# Mutating a nanobody against a protein adenylyltransferase

The starting design is a nanobody modelled against a protein adenylyltransferase from Methanomicrobiales.

Target sequence: MTESQSIKEDVLAKLKVHLPELRERFGIETIGIFGSVSRGEDRPESDVDVLYTFRPGESTLANLVSLGAYLEELFGRKVDLIAERSLSPYIRSEVIAEVVMI

Starting nanobody: QVKLEESGGGLVQAGGSLRLSCAASGSTFGLYNMGWFRQAPGKEREFVADIFWMRGRAYYADSVKGRFTIYRDNYKNTVYLQMNSLKPEDTAVYYCNAWDLVTDEDYWGQGTQVTVSS

Folding the sequences together gives this model.
């Protein structure tokens, strides 16, 4: 019996499959993962850290909340949504260096 | 429009502690990533800590990691910065910042002075 310790590849595959719906339904322009899942270092209770941008005019509370709920159901894990534009310059280089964009 | 009001600054001896508060008014707390920046005389404003809206994930500058803790009380629309083991190099004006996740605009408080004497 073999068990994967990381959900990285599963999360990436699901994001790729669902990307058209993410764009159409929630107005996503770009999306990727970072943090422990992107490094393959996640534990079963780890959140999935998601870096996103919305297309112009699509940055709404409804889209943000609905996107979060959708991804949590898709991954079966808690999700932390981080807007790319909200990253301070100090943190940005660390996040961008490890992010895996779809 | 969000208004941010900082409080809790003051004069403290090295090794001491202070807790800064930033009260937000005029909006819902759940729409903003919030954080703290600081500016010492003659220096550029630098990042101290952020706390993100959805899960409350926090990030810290390396210079304060392990000594400072950011947290928020959504019920009070207030973000806090607990500063422990203060050093003279922590002396600065500390500014609260809120990033509006809908409009991509940020708001800044007026600042509160923190002075750490040796």
């Amino acid at each position: 019996m073999t068990e994967s310790q990381s959900i990285k590849e599963d999360v990436l595959a699901k994001l790729k499959v669902h990307l058209p719906e993410l764009r159409e339904r929630f107005g996503i322009e770009t999306i990727g993962i970072f943090g422990s899942v992107s490094r393959g270092e996640d534990r079963p209770e780890s959140d999935v850290d998601v870096l996103y941008t919305f297309r112009p005019g699509e940055s709404t509370l409804a889209n943000l909340v609905s996107l979060g709920a959708y991804l949590e159901e898709l991954f079966g894990r808690k999700v932390d949504l981080i807007a790319e534009r909200s990253l301070s310059p100090y943190i940005r280089s660390e996040v961008i260096a490890e992010v895996v964009m779809i | 429009q969000v208004k941010l009001e900082e409080s809790g600054g003051g004069l403290v001896q090295a090794g001491g502690s202070l807790r800064l508060s930033c009260a937000a008014s005029g909006s819902t707390f759940g729409l903003y990533n919030m954080g703290w920046f600081r500016q010492a005389p003659g220096k550029e404003r630098e990042f101290v800590a952020d706390i993100f809206w959805m899960r409350g994930r926090a990030y810290y500058a390396d210079s304060v990691k392990g000594r400072f803790t950011i947290y928020r009380d959504n019920y009070k629309n207030t973000v806090y910065l607990q500063m422990n083991s203060l050093k003279p190099e922590d002396t600065a004006v500390y500014y609260c910042n809120a990033w509006d996740l809908v409009t991509d605009e940020d708001y800044w408080g007026q600042g509160t002075q923190v002075t750490v004497s040796s």

Numbering runs sequentially along each chain, without an antibody scheme. The nanobody's CDR2 lies along the target's strand residues V79 to I82, while its framework rests on target S88, Y90 and I91. CDR3 reaches target S59, T60, R85 and S86, and CDR1 touches L61.

All structures and binding effects here are computed, not measured. Every mutation is in the nanobody, and each mutant is compared with the baseline, the best design so far.

## F52Y

F52, in CDR2, packs against target I82 and L87. Is F52Y predicted to bind at least as well as the baseline? Yes, it surpasses it and becomes the new baseline.

Tyrosine keeps both contacts, adds target I91 and hydrogen-bonds to the backbone of S88. The hydroxyl probably gives the ring a polar anchor at the edge of a hydrophobic patch.

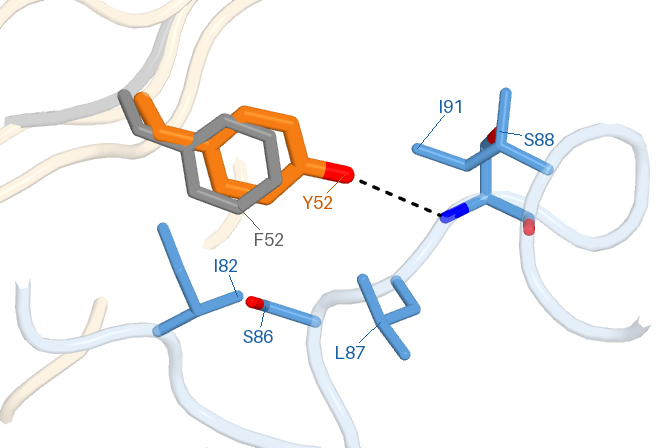
F52Y beside target I82, L87, S88 and I91, with the old side chain gray, the new one orange and the target's residues blue. Only one of the repeated predictions is pictured each time, with dashes for its possible hydrogen bonds; the text counts only contacts that most of the models share.

## R55V

R55, in CDR2, forms a salt bridge with target E72, hydrogen-bonds to V79's backbone and lies against D80 and the like-charged K78. What is the computed verdict on R55V? Strongly detrimental.

No reliable binding pose emerges. Short, nonpolar valine probably cannot replace arginine's reach and polar bonds.

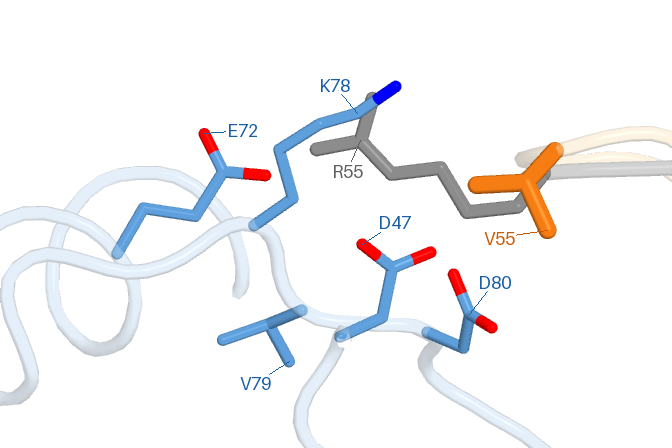
R55V near target E72, K78, V79 and D80.

## L31F + D50S

L31, in CDR1, rests on target L61, while D50, in CDR2, only grazes S88 and I91. If built, would L31F + D50S be expected to beat the baseline? Probably not; it would fall far short.

The mutant has no dependable pose. The bulkier ring, the lost carboxylate or both could be responsible.

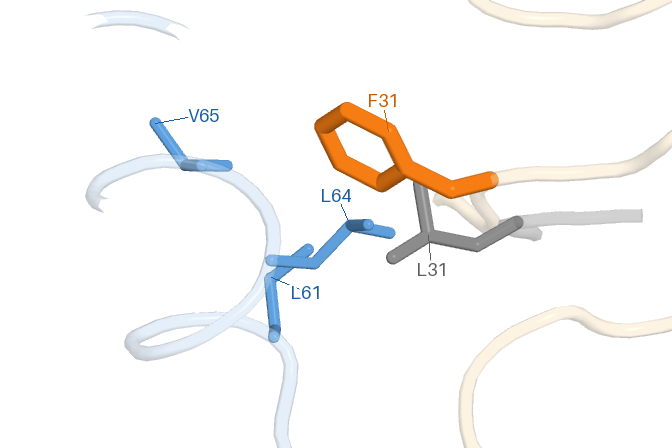
L31F near target L61, L64 and V65.

## L101T

L101, in CDR3, packs against target L64, and its backbone hydrogen-bonds to target S59. Would L101T hurt the predicted grip? No, it improves it, and this mutant becomes the baseline.

Threonine merely brushes target Y52, S59, L64, A83, R85 and S86, but its neighbors gain bonds: nanobody W99 to the backbone of target S86, and nanobody V102, through its own backbone, to target R85. Nanobody N33 loses its bond to S86, F47 its packing on S88, and W99 its packing on R85. A smaller side chain may let the loop settle better.

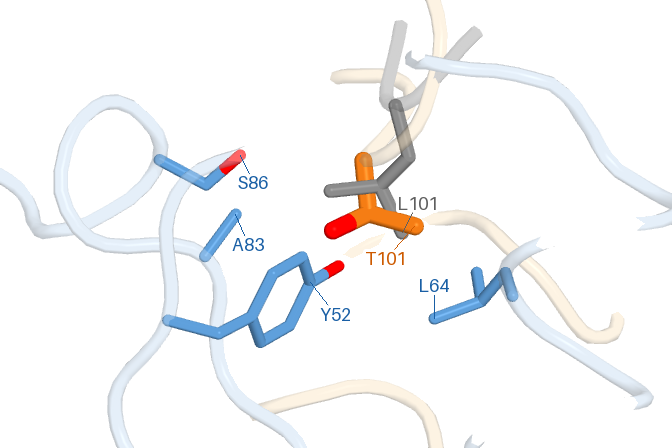
L101T among target Y52, L64, A83 and S86.

## G30S + D106K

Neither G30 in CDR1 nor D106 in CDR3 has a steady target contact. Does G30S + D106K hold on more tightly in the model? Seemingly yes, and both mutations join the baseline.

The new residues also stay off the target, and nanobody D104 loses its salt bridge with target R85. The contacts do not explain the gain, and neither mutation can be credited alone.

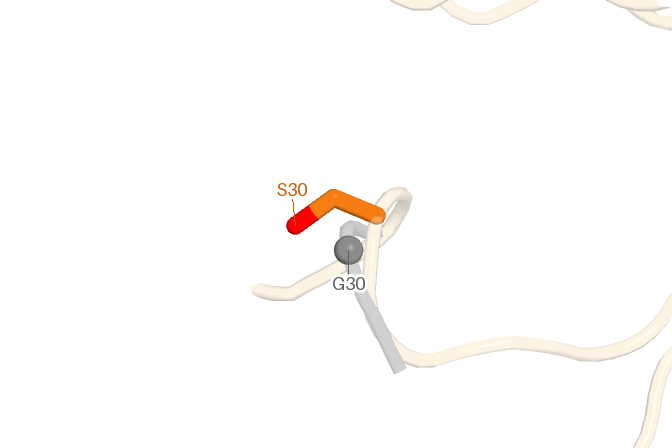
G30S, with no target residue close enough to draw.

## F29E

F29, in CDR1, makes no lasting contact with the target. Is F29E expected to match the baseline or better? No, it falls far short.

The model cannot place this mutant with confidence. Phenylalanine here often tucks into a nanobody's core, so a charge may unsettle CDR1.

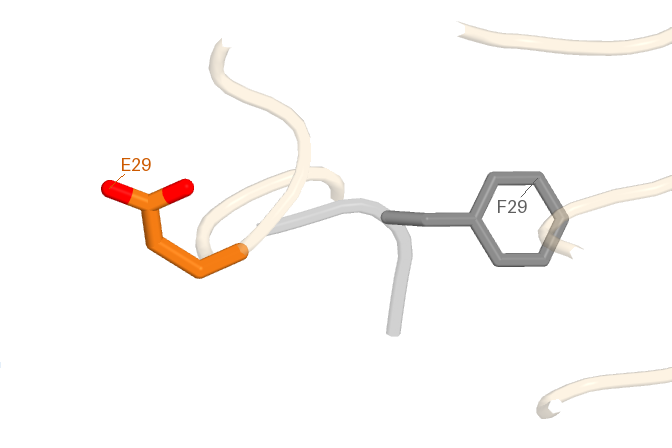
F29E laid onto the baseline's pose, with no target residue close enough to draw.

## F29E + A58T

Like F29, A58 in CDR2 has no steady target contact. What is the predicted verdict on F29E + A58T? Heavily detrimental.

Again no convincing pose appears. F29E alone does as much, so this says little about A58T, except that it offers no rescue.

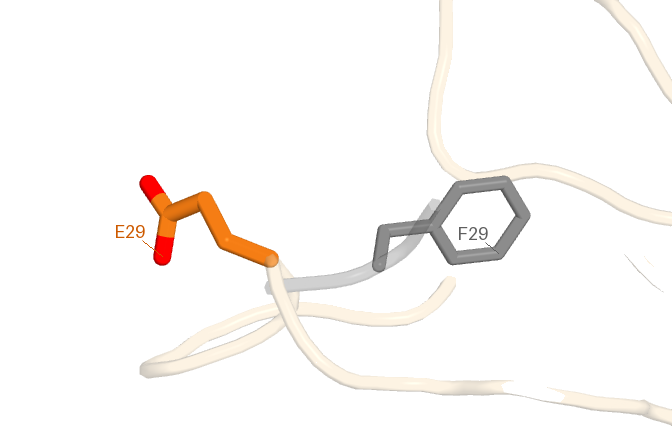
F29E from the double mutant laid onto the baseline's pose, with no target residue close enough to draw.

## Y32F

Y32, in CDR1, does not steadily touch the target. Would Y32F, once built, be expected to outbind the baseline? Probably not; they would be about even, so the baseline stays.

Phenylalanine makes no steady contact either, which suggests that the hydroxyl matters little.

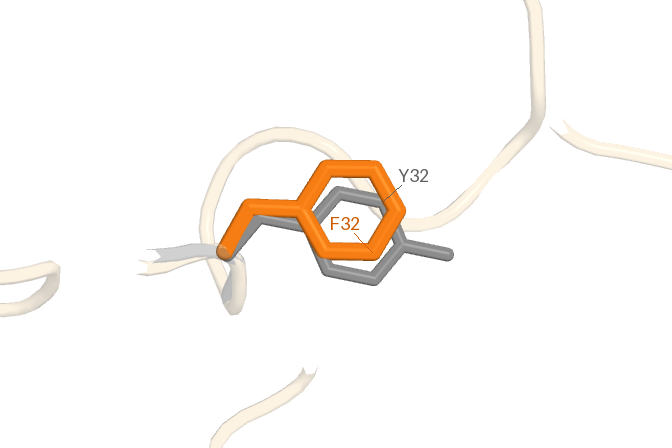
Y32F, with no target residue close enough to draw.

## D50W

In the current baseline, nanobody D50 hydrogen-bonds to target S88. Would D50W harm predicted binding? Yes, it weakens it greatly.

No trustworthy pose remains. Tryptophan removes the carboxylate and probably crowds a spot suited to a short side chain.

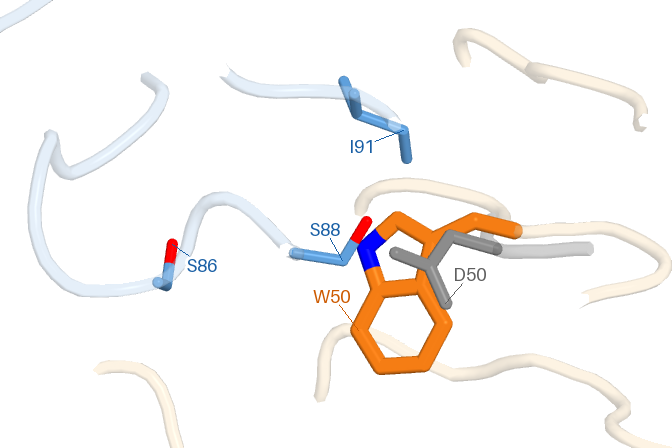
D50W near target S86, S88 and I91.

## W53Y

W53, in CDR2, packs against target L64 and hydrogen-bonds to the backbone of L81. Does W53Y grip more tightly in the model? Seemingly not; its hold loosens sharply.

Tyrosine keeps the L64 contact but loses the bond. Its hydroxyl apparently cannot substitute for the well-placed NH of tryptophan's ring.

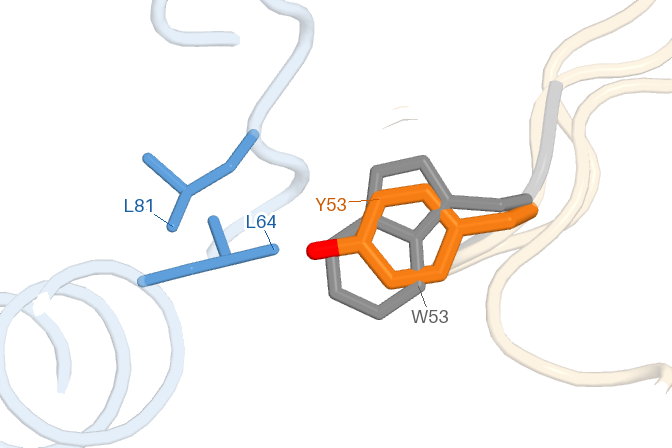
W53Y beside target L64 and L81.

## Y59T

Y59, in CDR2, lies across target I91, E94 and V95. Is Y59T predicted to be at least the baseline's equal? No, it falls well below.

Threonine reaches only I91. Nanobody F47 and Y52 lose their packing on I91, and W53 its bond to target L81, although nanobody W99 and D104 regain contact with target R85. The large ring probably both covers this patch and steadies its neighbors.

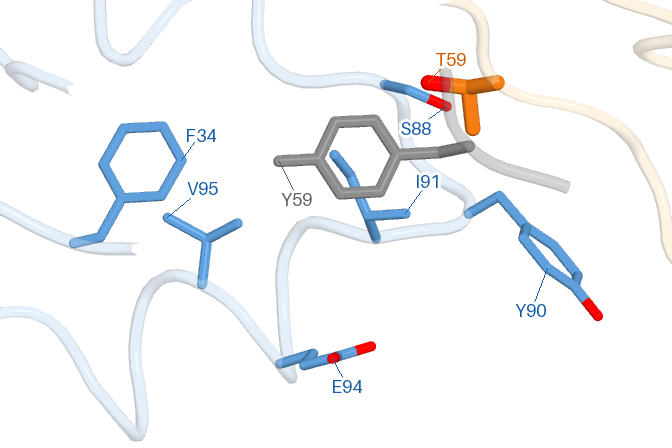
Y59T near target I91, E94 and V95.

## Y59G

Y59G removes the whole side chain that covers target I91, E94 and V95. What verdict does the prediction give? Severely detrimental.

Glycine makes no steady contact. Nanobody F47 leaves target I91, and nanobody D50 and W99 lose their bonds to target S88 and S86. The salt bridge from nanobody D104 to target R85 returns, but apparently cannot offset the lost packing.

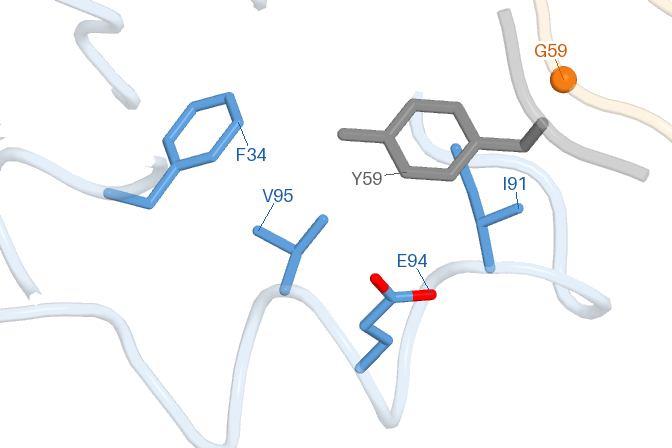
Y59G near target F34, I91, E94 and V95.

## T101F

T101, in CDR3, lightly touches target Y52, S59, L64, A83 and S86. If made, would T101F be expected to beat the baseline? Probably not; it would trail far behind.

The model finds no convincing pose. With threonine ahead of both leucine and phenylalanine, this site seems to have little room for hydrophobic bulk.

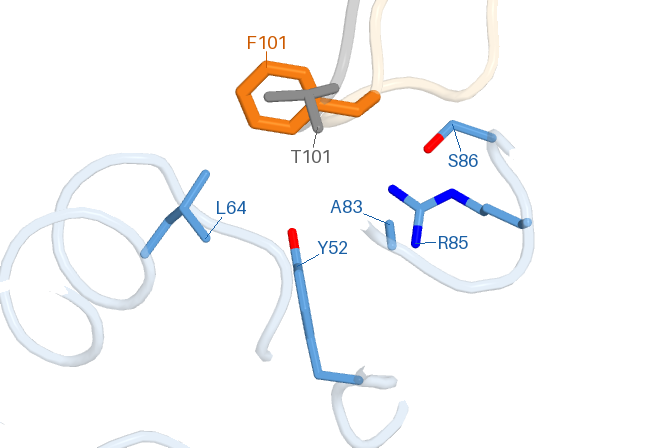
T101F among target Y52, L64, A83, R85 and S86.

## Y59R

Y59R puts a positive charge in place of the ring resting on target I91, E94 and V95. Would it hurt the modelled grip? Yes, it weakens it drastically.

No reliable pose forms. Although arginine could in principle pair with E94, its flexible, charged chain is probably a poor cover for I91 and V95.

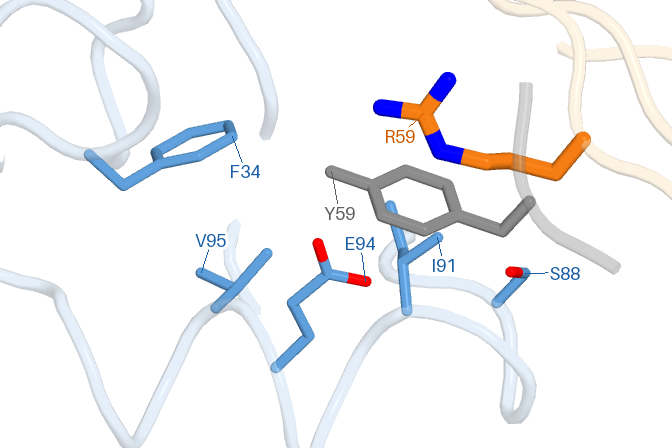
Y59R near target I91, E94 and V95.

## Y59L

Y59L offers target I91, E94 and V95 an aliphatic side chain in place of the ring they touch. Is its predicted hold tighter? Seemingly not; it is much looser.

Leucine touches only I91. Nanobody D50 and Y52 lose their bonds to target S88, and Y52 also leaves I91. Nanobody F47 picks up target S88, and M54 picks up G68 and E72, suggesting a shifted pose. Hydrophobicity alone seems insufficient without tyrosine's length and flat face.

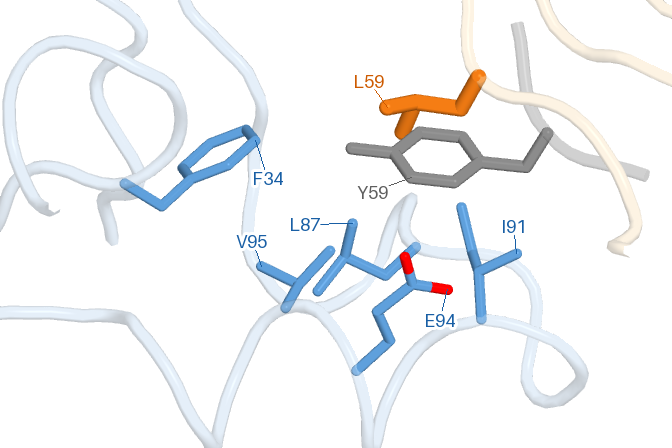
Y59L near target L87, I91, E94 and V95.

## Y32F + A58T

Neither Y32 in CDR1 nor A58 in CDR2 steadily contacts the target. Is Y32F + A58T predicted to do at least as well as the baseline? No, it falls far short.

Both positions remain off the target, yet nanobody D50 loses its bond to target S88, R55 its backbone bond to D80, and Y59 its packing on E94. Nanobody W99 and D104 regain target R85. Since Y32F alone is neutral, A58T or the combination is the likely cause, perhaps because branched threonine distorts CDR2.

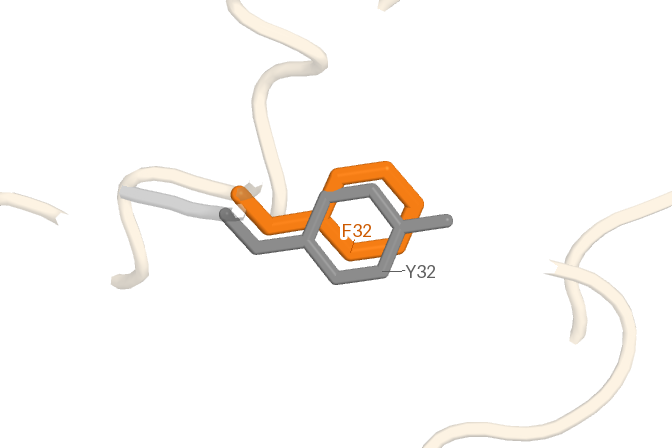
Y32F from the double mutant, with no target residue close enough to draw.

## The resulting design

The best design carries G30S + F52Y + L101T + D106K. Its interface is modelled with confidence, and it is predicted to bind far better than the start.

Final nanobody: QVKLEESGGGLVQAGGSLRLSCAASGSTFSLYNMGWFRQAPGKEREFVADIYWMRGRAYYADSVKGRFTIYRDNYKNTVYLQMNSLKPEDTAVYYCNAWDTVTDEKYWGQGTQVTVSS

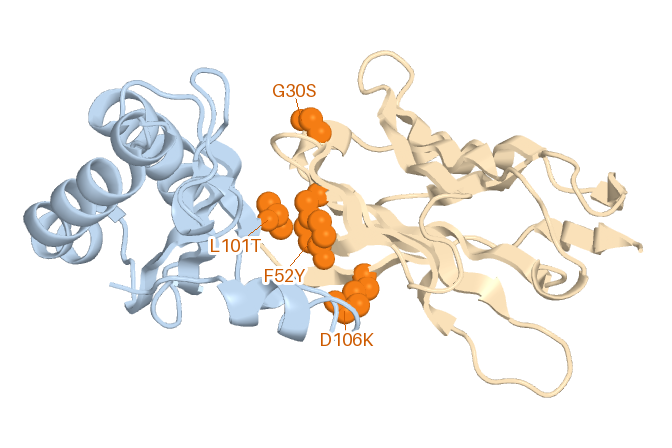
The whole final complex, with the target pale blue, the nanobody pale orange and the side chains that differ from the start as orange spheres.

## What this target wants

The predictions favor an interface centered on CDR2, with aromatic rings that pack and, where possible, hydrogen-bond to the target's backbone. Nanobody Y52 covers target I82, L87 and I91 and bonds to S88, W53 meets L64 and bonds to L81, and Y59 spans I91, E94 and V95. They also favor short, polar D50 beside target S88, long R55 along K78 and D80, and small T101 in CDR3.

Other modelled contacts, not tested individually, include nanobody F37 and F47 on target Y90, M54 on V79 to L81, R57's salt bridge with D49, W99 on S86, and V102 on S59 and T60.

The predictions argue against bulky rings at nanobody positions 50 and 101, valine at 55, tyrosine at 53, and smaller or charged replacements for Y59. Even away from the interface, they disfavor F29E and cast doubt on A58T. The salt bridge between nanobody D104 and target R85 seems dispensable, since the best design lacks it and several much poorer mutants have it.